Tuning a nanobody against a GSKIP domain-containing protein

A leucine in a target loop meets several of the starting nanobody's aromatic residues, offering its side chain for packing and its backbone for hydrogen bonds. The target is a GSKIP domain-containing protein from Mucoromycotina.

Target sequence: MRFGSLSAELDAITREFDYGIVPGSATVFVKDEVNCIGRLDLTLLEGVMIVLEVTDQGYKVTSCSPLCNVDPALSTAQTVQAHLEAPFESMENLLMTISPMFRARFQQALYDKLQSVQAQQQLDTPLFDTTASNDHNPFDELNHWMN

Starting nanobody: QVQLQESGGGLVQAGGSLRLSCAASGNTSSIFIVGWYRQAPGKERELVASIYSFGITVYADSVKGRFTISRDNAKNTVYLQMNSLKPEDTAVYYCAAILSGSRVKNPYGAEGYTYWGQGTQVTVSS

Modelled complex:
Amino acid sequence: MRFGSLSAELDAITREFDYGIVPGSATVFVKDEVNCIGRLDLTLLEGVMIVLEVTDQGYKVTSCSPLCNVDPALSTAQTVQAHLEAPFESMENLLMTISPMFRARFQQALYDKLQSVQAQQQLDTPLFDTTASNDHNPFDELNHWMN
Amino acid sequence: QVQLQESGGGLVQAGGSLRLSCAASGNTSSIFIVGWYRQAPGKERELVASIYSFGITVYADSVKGRFTISRDNAKNTVYLQMNSLKPEDTAVYYCAAILSGSRVKNPYGAEGYTYWGQGTQVTVSS
Repeated sequence: MRFGSLSAELDAITREFDYGIVPGSATVFVKDEVNCIGRLDLTLLEGVMIVLEVTDQGYKVTSCSPLCNVDPALSTAQTVQAHLEAPFESMENLLMTISPMFRARFQQALYDKLQSVQAQQQLDTPLFDTTASNDHNPFDELNHWMN
Repeated sequence: QVQLQESGGGLVQAGGSLRLSCAASGNTSSIFIVGWYRQAPGKERELVASIYSFGITVYADSVKGRFTISRDNAKNTVYLQMNSLKPEDTAVYYCAAILSGSRVKNPYGAEGYTYWGQGTQVTVSS
């Protein structure tokens, strides 16, 4: 359990994955600290409502309901059905396995974070040598601005 | 705090085409989903197509392959291109929006949408 308590873990789940599910759809409805059992529902971007169970053994989907008769809901519901009760070690792995739209959002978020880190490293390094004109130096590739 | 305005409806012969526009104003950066719904007389409002802010699109089976939803972010406008129109497509077409942070369980049910346009009539004659 990531935060040393079930309550903290459930709270984190409802915030951390909002970018890749229907926003605000994650709702905790069981918080049993004695037996370390949490349950929540959320709606996947594909229009599938799932019930999740969170324990000290991991994360699993216990039920799913497609909410509409459109193709991403129906096909994703079939994928979720194939993984019912399957244990996952992280919410990220669970959601990436069952939700192609979550996977797309996760990849975009990771790409954006990596671009931000690379931009800061470029600002913090002395990449701008006043002696210009070398085409195949990695710093020269960043410095082709003089051309 | 979003306003939606549809345009582009009208009368068209079966097999023809129309392009609907949904212009958004106000707090448009918070729009998460724009959906097109339609309501024929005596029927419930039904989903036609929707588009997420990040570009994923969804279509009702009855319009798949004939209609295309798209977005122009510079104009804050969502379009519904309607081709191969049938008399059964005759309805009032509404655009609607869900904002980020809304507590919505079903993103494809009309009940989850807070912001609606006034509607534009599409009539397809045989």

All structures here, and the binding outcomes drawn from them, are computed rather than measured. Numbering runs sequentially along each chain, without an antibody scheme. Target residues are marked as such, like that leucine, target Leu45; all others are the binder's. Each step is compared with the working design, the best so far.

Q: In CDR3, Ser102, Arg103 and Val104 only graze the target loop from Val22 to Ser25. Are Ser102Thr, Arg103Asn and Val104Ala together favourable or unfavourable for binding?

A: Strongly unfavourable, by prediction. No reliable pose emerges, and the light original contacts do not explain so large a loss.

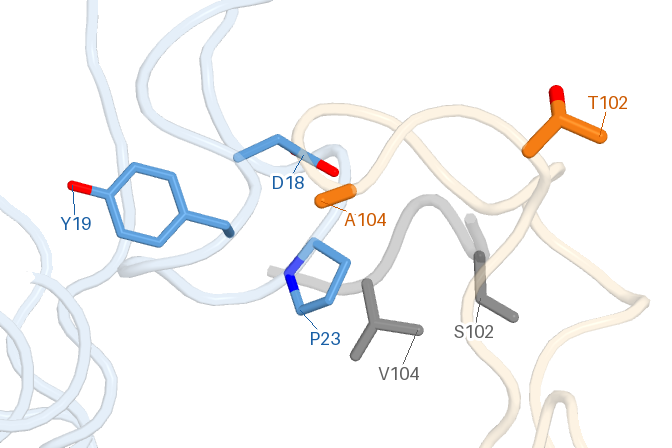
Val104Ala and Ser102Thr near target Asp18, Tyr19 and Pro23, with old side chains gray, new ones orange and target residues blue. Each close-up shows one of several predicted models, with close polar atoms joined by dashes; the discussion ignores those that don't recur across predictions.

Q: In CDR2, Tyr52 rests against target Leu45 and hydrogen-bonds to its backbone, while Phe54 lies against target Leu45 and Arg105. Are Tyr52Phe and Phe54Val, with Val104Ile, likely to make the binder stickier?

A: No, it is predicted to be far less sticky, with no dependable placement. Valine may be too short to replace the ring at 54, though no substitution is isolated.

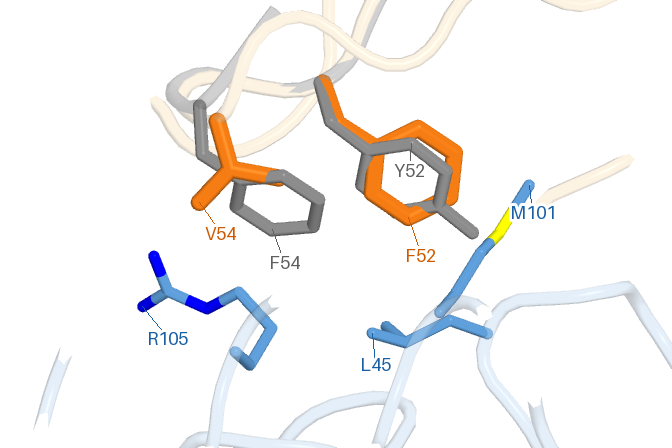
Tyr52Phe and Phe54Val beside target Leu45, Met101 and Arg105.

Q: Tyr59 in CDR2 brushes target Val70. Tyr108 in CDR3 covers target Glu46, Gly47 and Cys68 and hydrogen-bonds to the target Leu45 backbone. With Tyr59Ile and Tyr108Asn, would binding suffer?

A: Yes, predicted binding suffers greatly, and the pose is uncertain. A small, polar asparagine probably cannot cover these loops as a flat ring does, but Tyr59Ile may contribute.

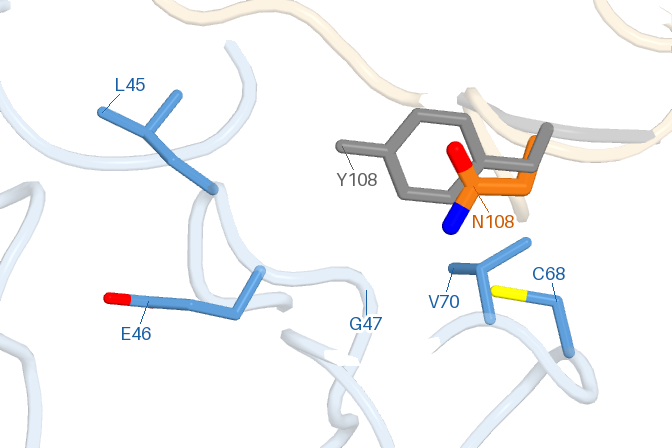
Tyr108Asn among target Leu45, Glu46, Gly47 and Cys68.

Q: Thr28 in CDR1 has no lasting target contact, while Tyr108 both packs and hydrogen-bonds. Is binding preserved with Thr28Ile and Tyr108Phe?

A: Preserved and improved in the model, so both join the working design. Phe108 loses the hydrogen bond but still covers target Glu46, Gly47 and Cys68, suggesting the ring matters more than the hydroxyl. Either substitution could supply the gain.

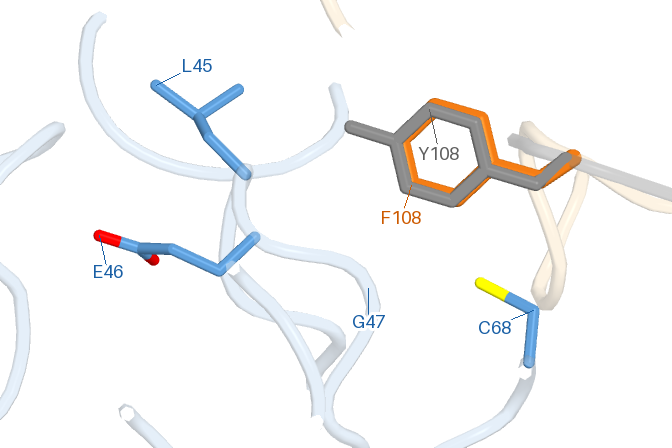
Tyr108Phe among target Leu45, Glu46, Gly47 and Cys68.

Q: Val104 skims target Val22 and Ser25. Would a Val104Gln variant lose grip?

A: Yes, its predicted grip loosens. Glutamine keeps those faint contacts and also brushes target Pro23, perhaps bringing a polar amide near nonpolar surface without a compensating hydrogen bond.

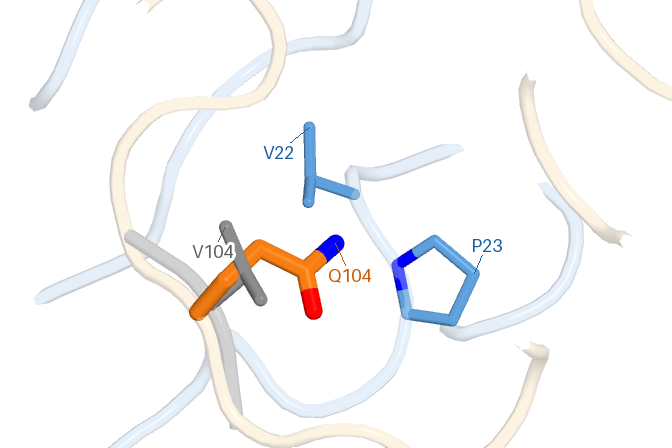
Val104Gln near target Val22 and Pro23.

Q: Phe54 leans on target Leu45 and Arg105, and Tyr59 grazes target Val70. Do Phe54Tyr and Tyr59Ala impair binding?

A: Yes, modelled binding is severely impaired, leaving no trustworthy pose. The added hydroxyl may fit poorly, or Tyr59 may support CDR2.

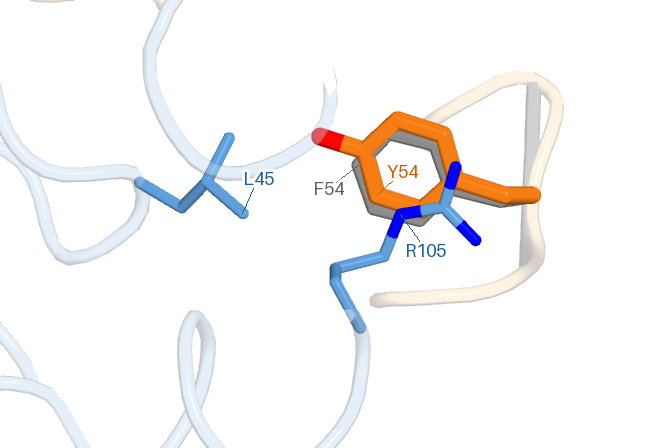
Phe54Tyr beside target Leu45 and Arg105.

Q: Tyr52 hydrogen-bonds to target Leu45, and Phe108 covers target Glu46, Gly47 and Cys68. Is Tyr52Phe with Phe108Tyr favourable or unfavourable?

A: Neither; the prediction looks neutral, and the working design stays. Phe52 keeps its packing but loses the hydrogen bond, while Tyr108 regains its bond to the same backbone and reaches target Val70. The effects may offset each other.

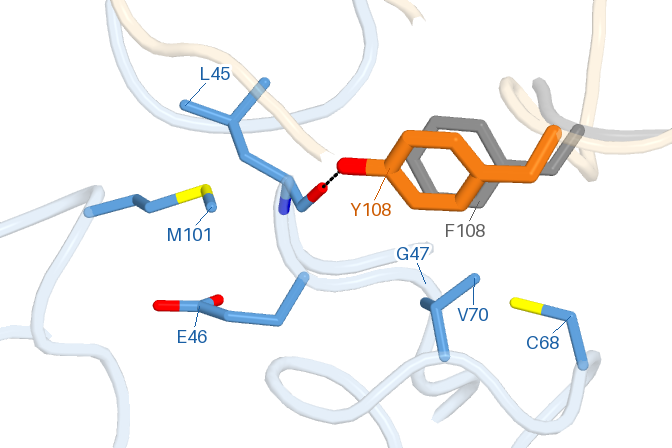
Phe108Tyr among target Leu45, Glu46, Gly47, Cys68 and Val70.

Q: Phe32 in CDR1 sits against target Pro23, Tyr52 against target Leu45, and Pro107 in CDR3 against target Val22. Is binding preserved with Phe32Ile, Tyr52Met and Pro107Ala?

A: No, computed binding falls sharply, with no convincing complex. Replacing these rings together plausibly removes packing and relaxes CDR3, though their separate shares are unknown.

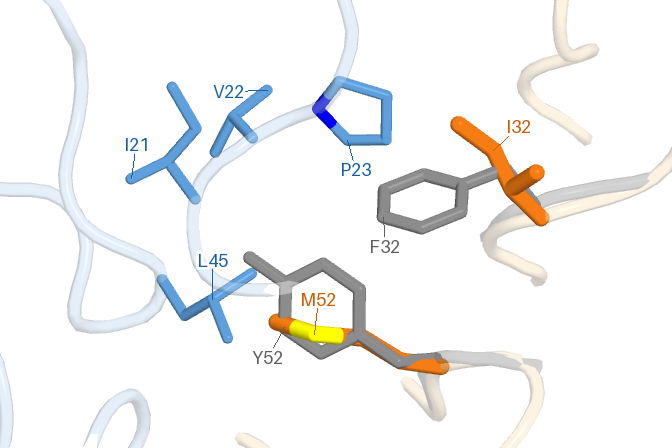
Tyr52Met and Phe32Ile near target Val22, Pro23 and Leu45.

Q: Phe32 presses on target Pro23, and Val104 skims the same loop. With Phe32Arg and Val104Thr, would the binder lose grip?

A: Yes, its predicted grip loosens greatly, and it finds no clear position. Charged arginine is probably a poor partner for the nonpolar proline, although the threonine may also cost something.

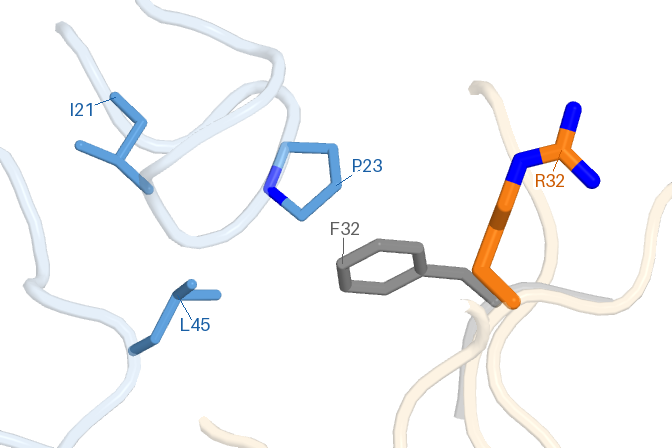
Phe32Arg near target Ile21, Pro23 and Leu45.

Q: Phe54 spans target Leu45 and Arg105, while Tyr59 just reaches target Val70. Are Phe54Gly and Tyr59Leu likely to make the binder stickier?

A: No, far less sticky by prediction. The binder docks differently, with Gly54 grazing target Asn93 and Leu59 making no stable contact. Glycine has no side chain, so an anchor is probably lost.

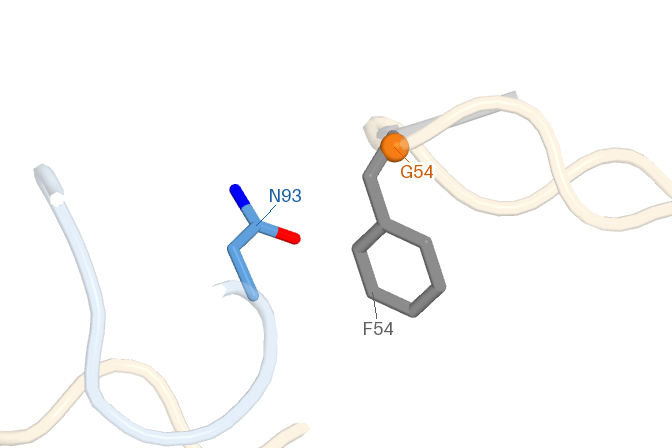
Phe54Gly with target Asn93.

Q: Ser100 in CDR3 makes no consistent contact with the target. If Ser100Arg were made, would binding suffer?

A: No, predicted binding improves, and Arg100 enters the working design. It only brushes target Pro23, but the pose shifts and Phe32 gains packing against target Val22. The benefit may come from this reseating.

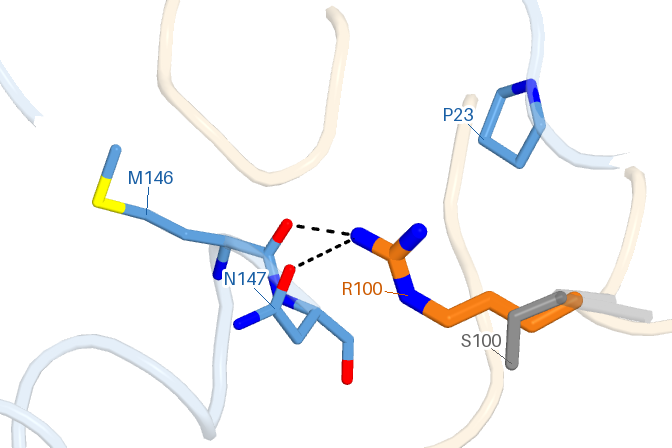
Ser100Arg near target Pro23, Met146 and Asn147.

Q: Lys105 in CDR3 forms a salt bridge with target Asp41 and hydrogen bonds with target Ser25, Thr27 and Thr43. Phe54 and Tyr59 keep their earlier contacts. Do Phe54Ser, Tyr59Phe and Lys105Ile impair binding?

A: Yes, computed binding is badly impaired, without a credible pose. Isoleucine cannot pair with aspartate, and serine offers little packing, so either loss could be responsible.

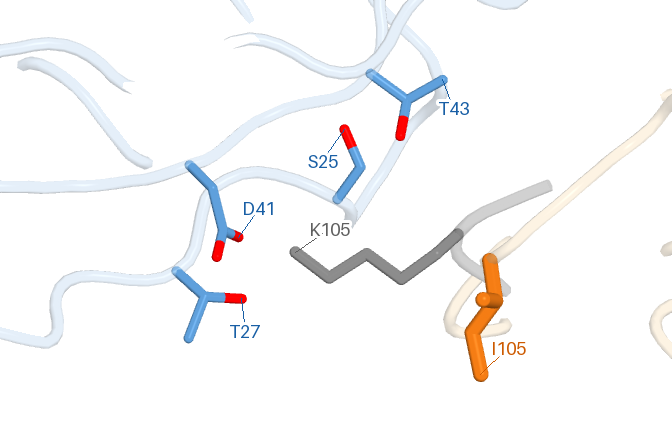
Lys105Ile among target Ser25, Thr27, Asp41 and Thr43.

Q: Ile33 in CDR1 has no lasting target contact. Is Ile33Leu favourable or unfavourable?

A: Strongly unfavourable in the prediction. Leu33 makes no stable contact either, yet the binder adopts another pose. Its contacts do not explain this; an indirect effect on neighbouring loops is possible.

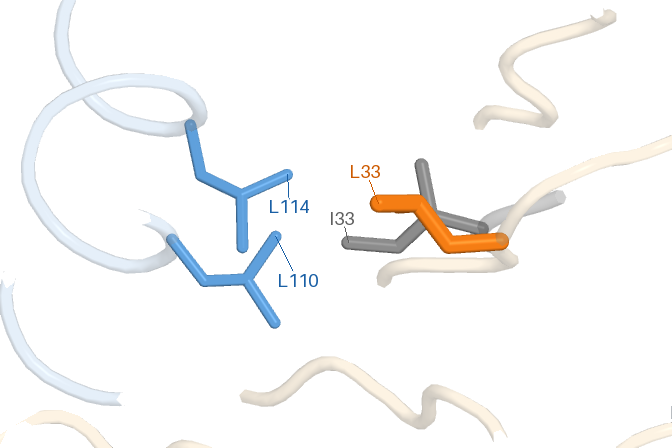
Ile33Leu with target Leu110 and Leu114.

Q: Phe54 meets target Leu45 and Arg105, whereas Thr114 in CDR3 has no regular target partner. Is binding preserved with Phe54Trp and Thr114Ser?

A: No, modelled binding is reduced. Trp54 meets the same residues, but the pose shifts. The larger ring may fit awkwardly in this setting, or Thr114Ser may act indirectly.

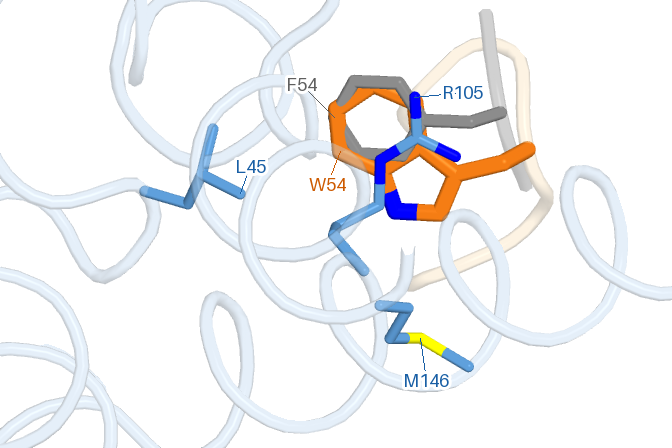
Phe54Trp beside target Leu45, Arg105 and Met146.

Q: Ile33 and the CDR3 residue Gly112 lack stable target contacts, while Phe54 rests on target Leu45 and Arg105. With Ile33Leu, Phe54Trp and Gly112Ser, would the binder lose grip?

A: No, its predicted grip tightens, and all three join the working design. Trp54 keeps both partners and extends to target Pro23, while Lys105 gains packing against target Met49. Since Leu33 and Trp54 each appear earlier in poorer variants, their effects seem to depend on context, and no single substitution earns the credit.

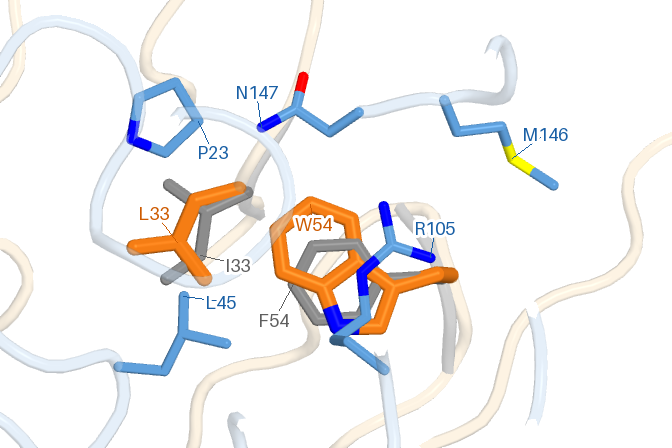
Phe54Trp and Ile33Leu with target Pro23, Leu45 and Arg105.

Q: Trp54 spans target Pro23, Leu45 and Arg105, while neither Arg100 nor Ser112 now touches the target consistently. Do Trp54Phe, Arg100Ser and Ser112Gly impair binding?

A: Yes, predicted binding is impaired, so the working design stands. Phe54 keeps target Leu45 and Arg105 but misses target Pro23. That lost reach may matter, as may changes in CDR3 shape.

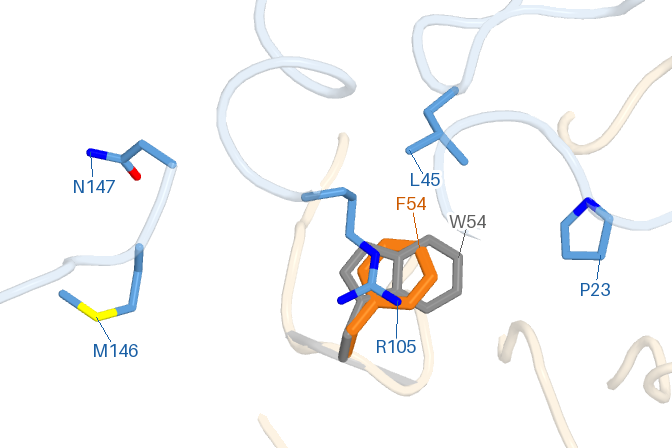
Trp54Phe beside target Pro23, Leu45 and Arg105.

The best design overall carries Thr28Ile, Ile33Leu, Phe54Trp, Ser100Arg, Tyr108Phe and Gly112Ser. It is predicted to bind far better than the start, with a confidently modelled interface.

Final sequence: QVQLQESGGGLVQAGGSLRLSCAASGNISSIFLVGWYRQAPGKERELVASIYSWGITVYADSVKGRFTISRDNAKNTVYLQMNSLKPEDTAVYYCAAILRGSRVKNPFGAESYTYWGQGTQVTVSS

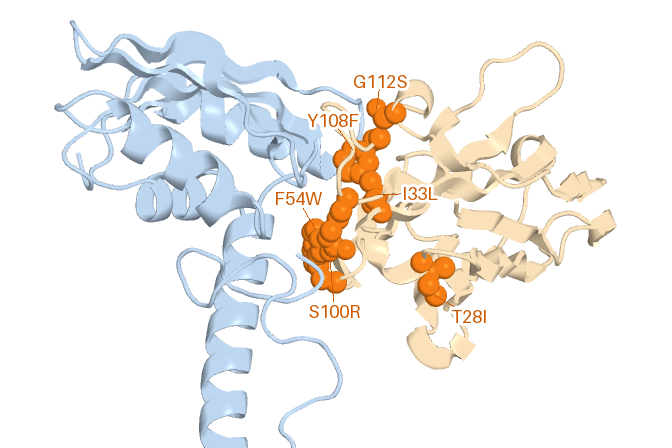
The whole final complex, with the target pale blue, the binder pale orange and side chains that differ from the start as orange spheres.

For this target, the predictions favour aromatic rings laid against its loops: Phe32 on target Val22 and Pro23, Tyr52 on target Leu45, and Phe108 on target Glu46, Gly47 and Cys68. The hydroxyls at 52 and 108 appear negotiable. Position 54 suits phenylalanine, or tryptophan alongside Leu33 and Ser112, against target Leu45 and Arg105.

Lys105 supplies a positive charge for target Asp41 and hydrogen bonds around it. Nonpolar contacts extend the modelled interface, with Ile56 on target Met101, Val58 on target Val70 and Pro72, and Pro107 on target Val22.

The predictions disfavour glutamine at 104 and every variant that removes an interface ring or replaces Tyr59 or Lys105, though those losses come from combined substitutions. Positions with little direct contact, such as 33 and 100, can alter the computed pose and are best judged in their full sequence context.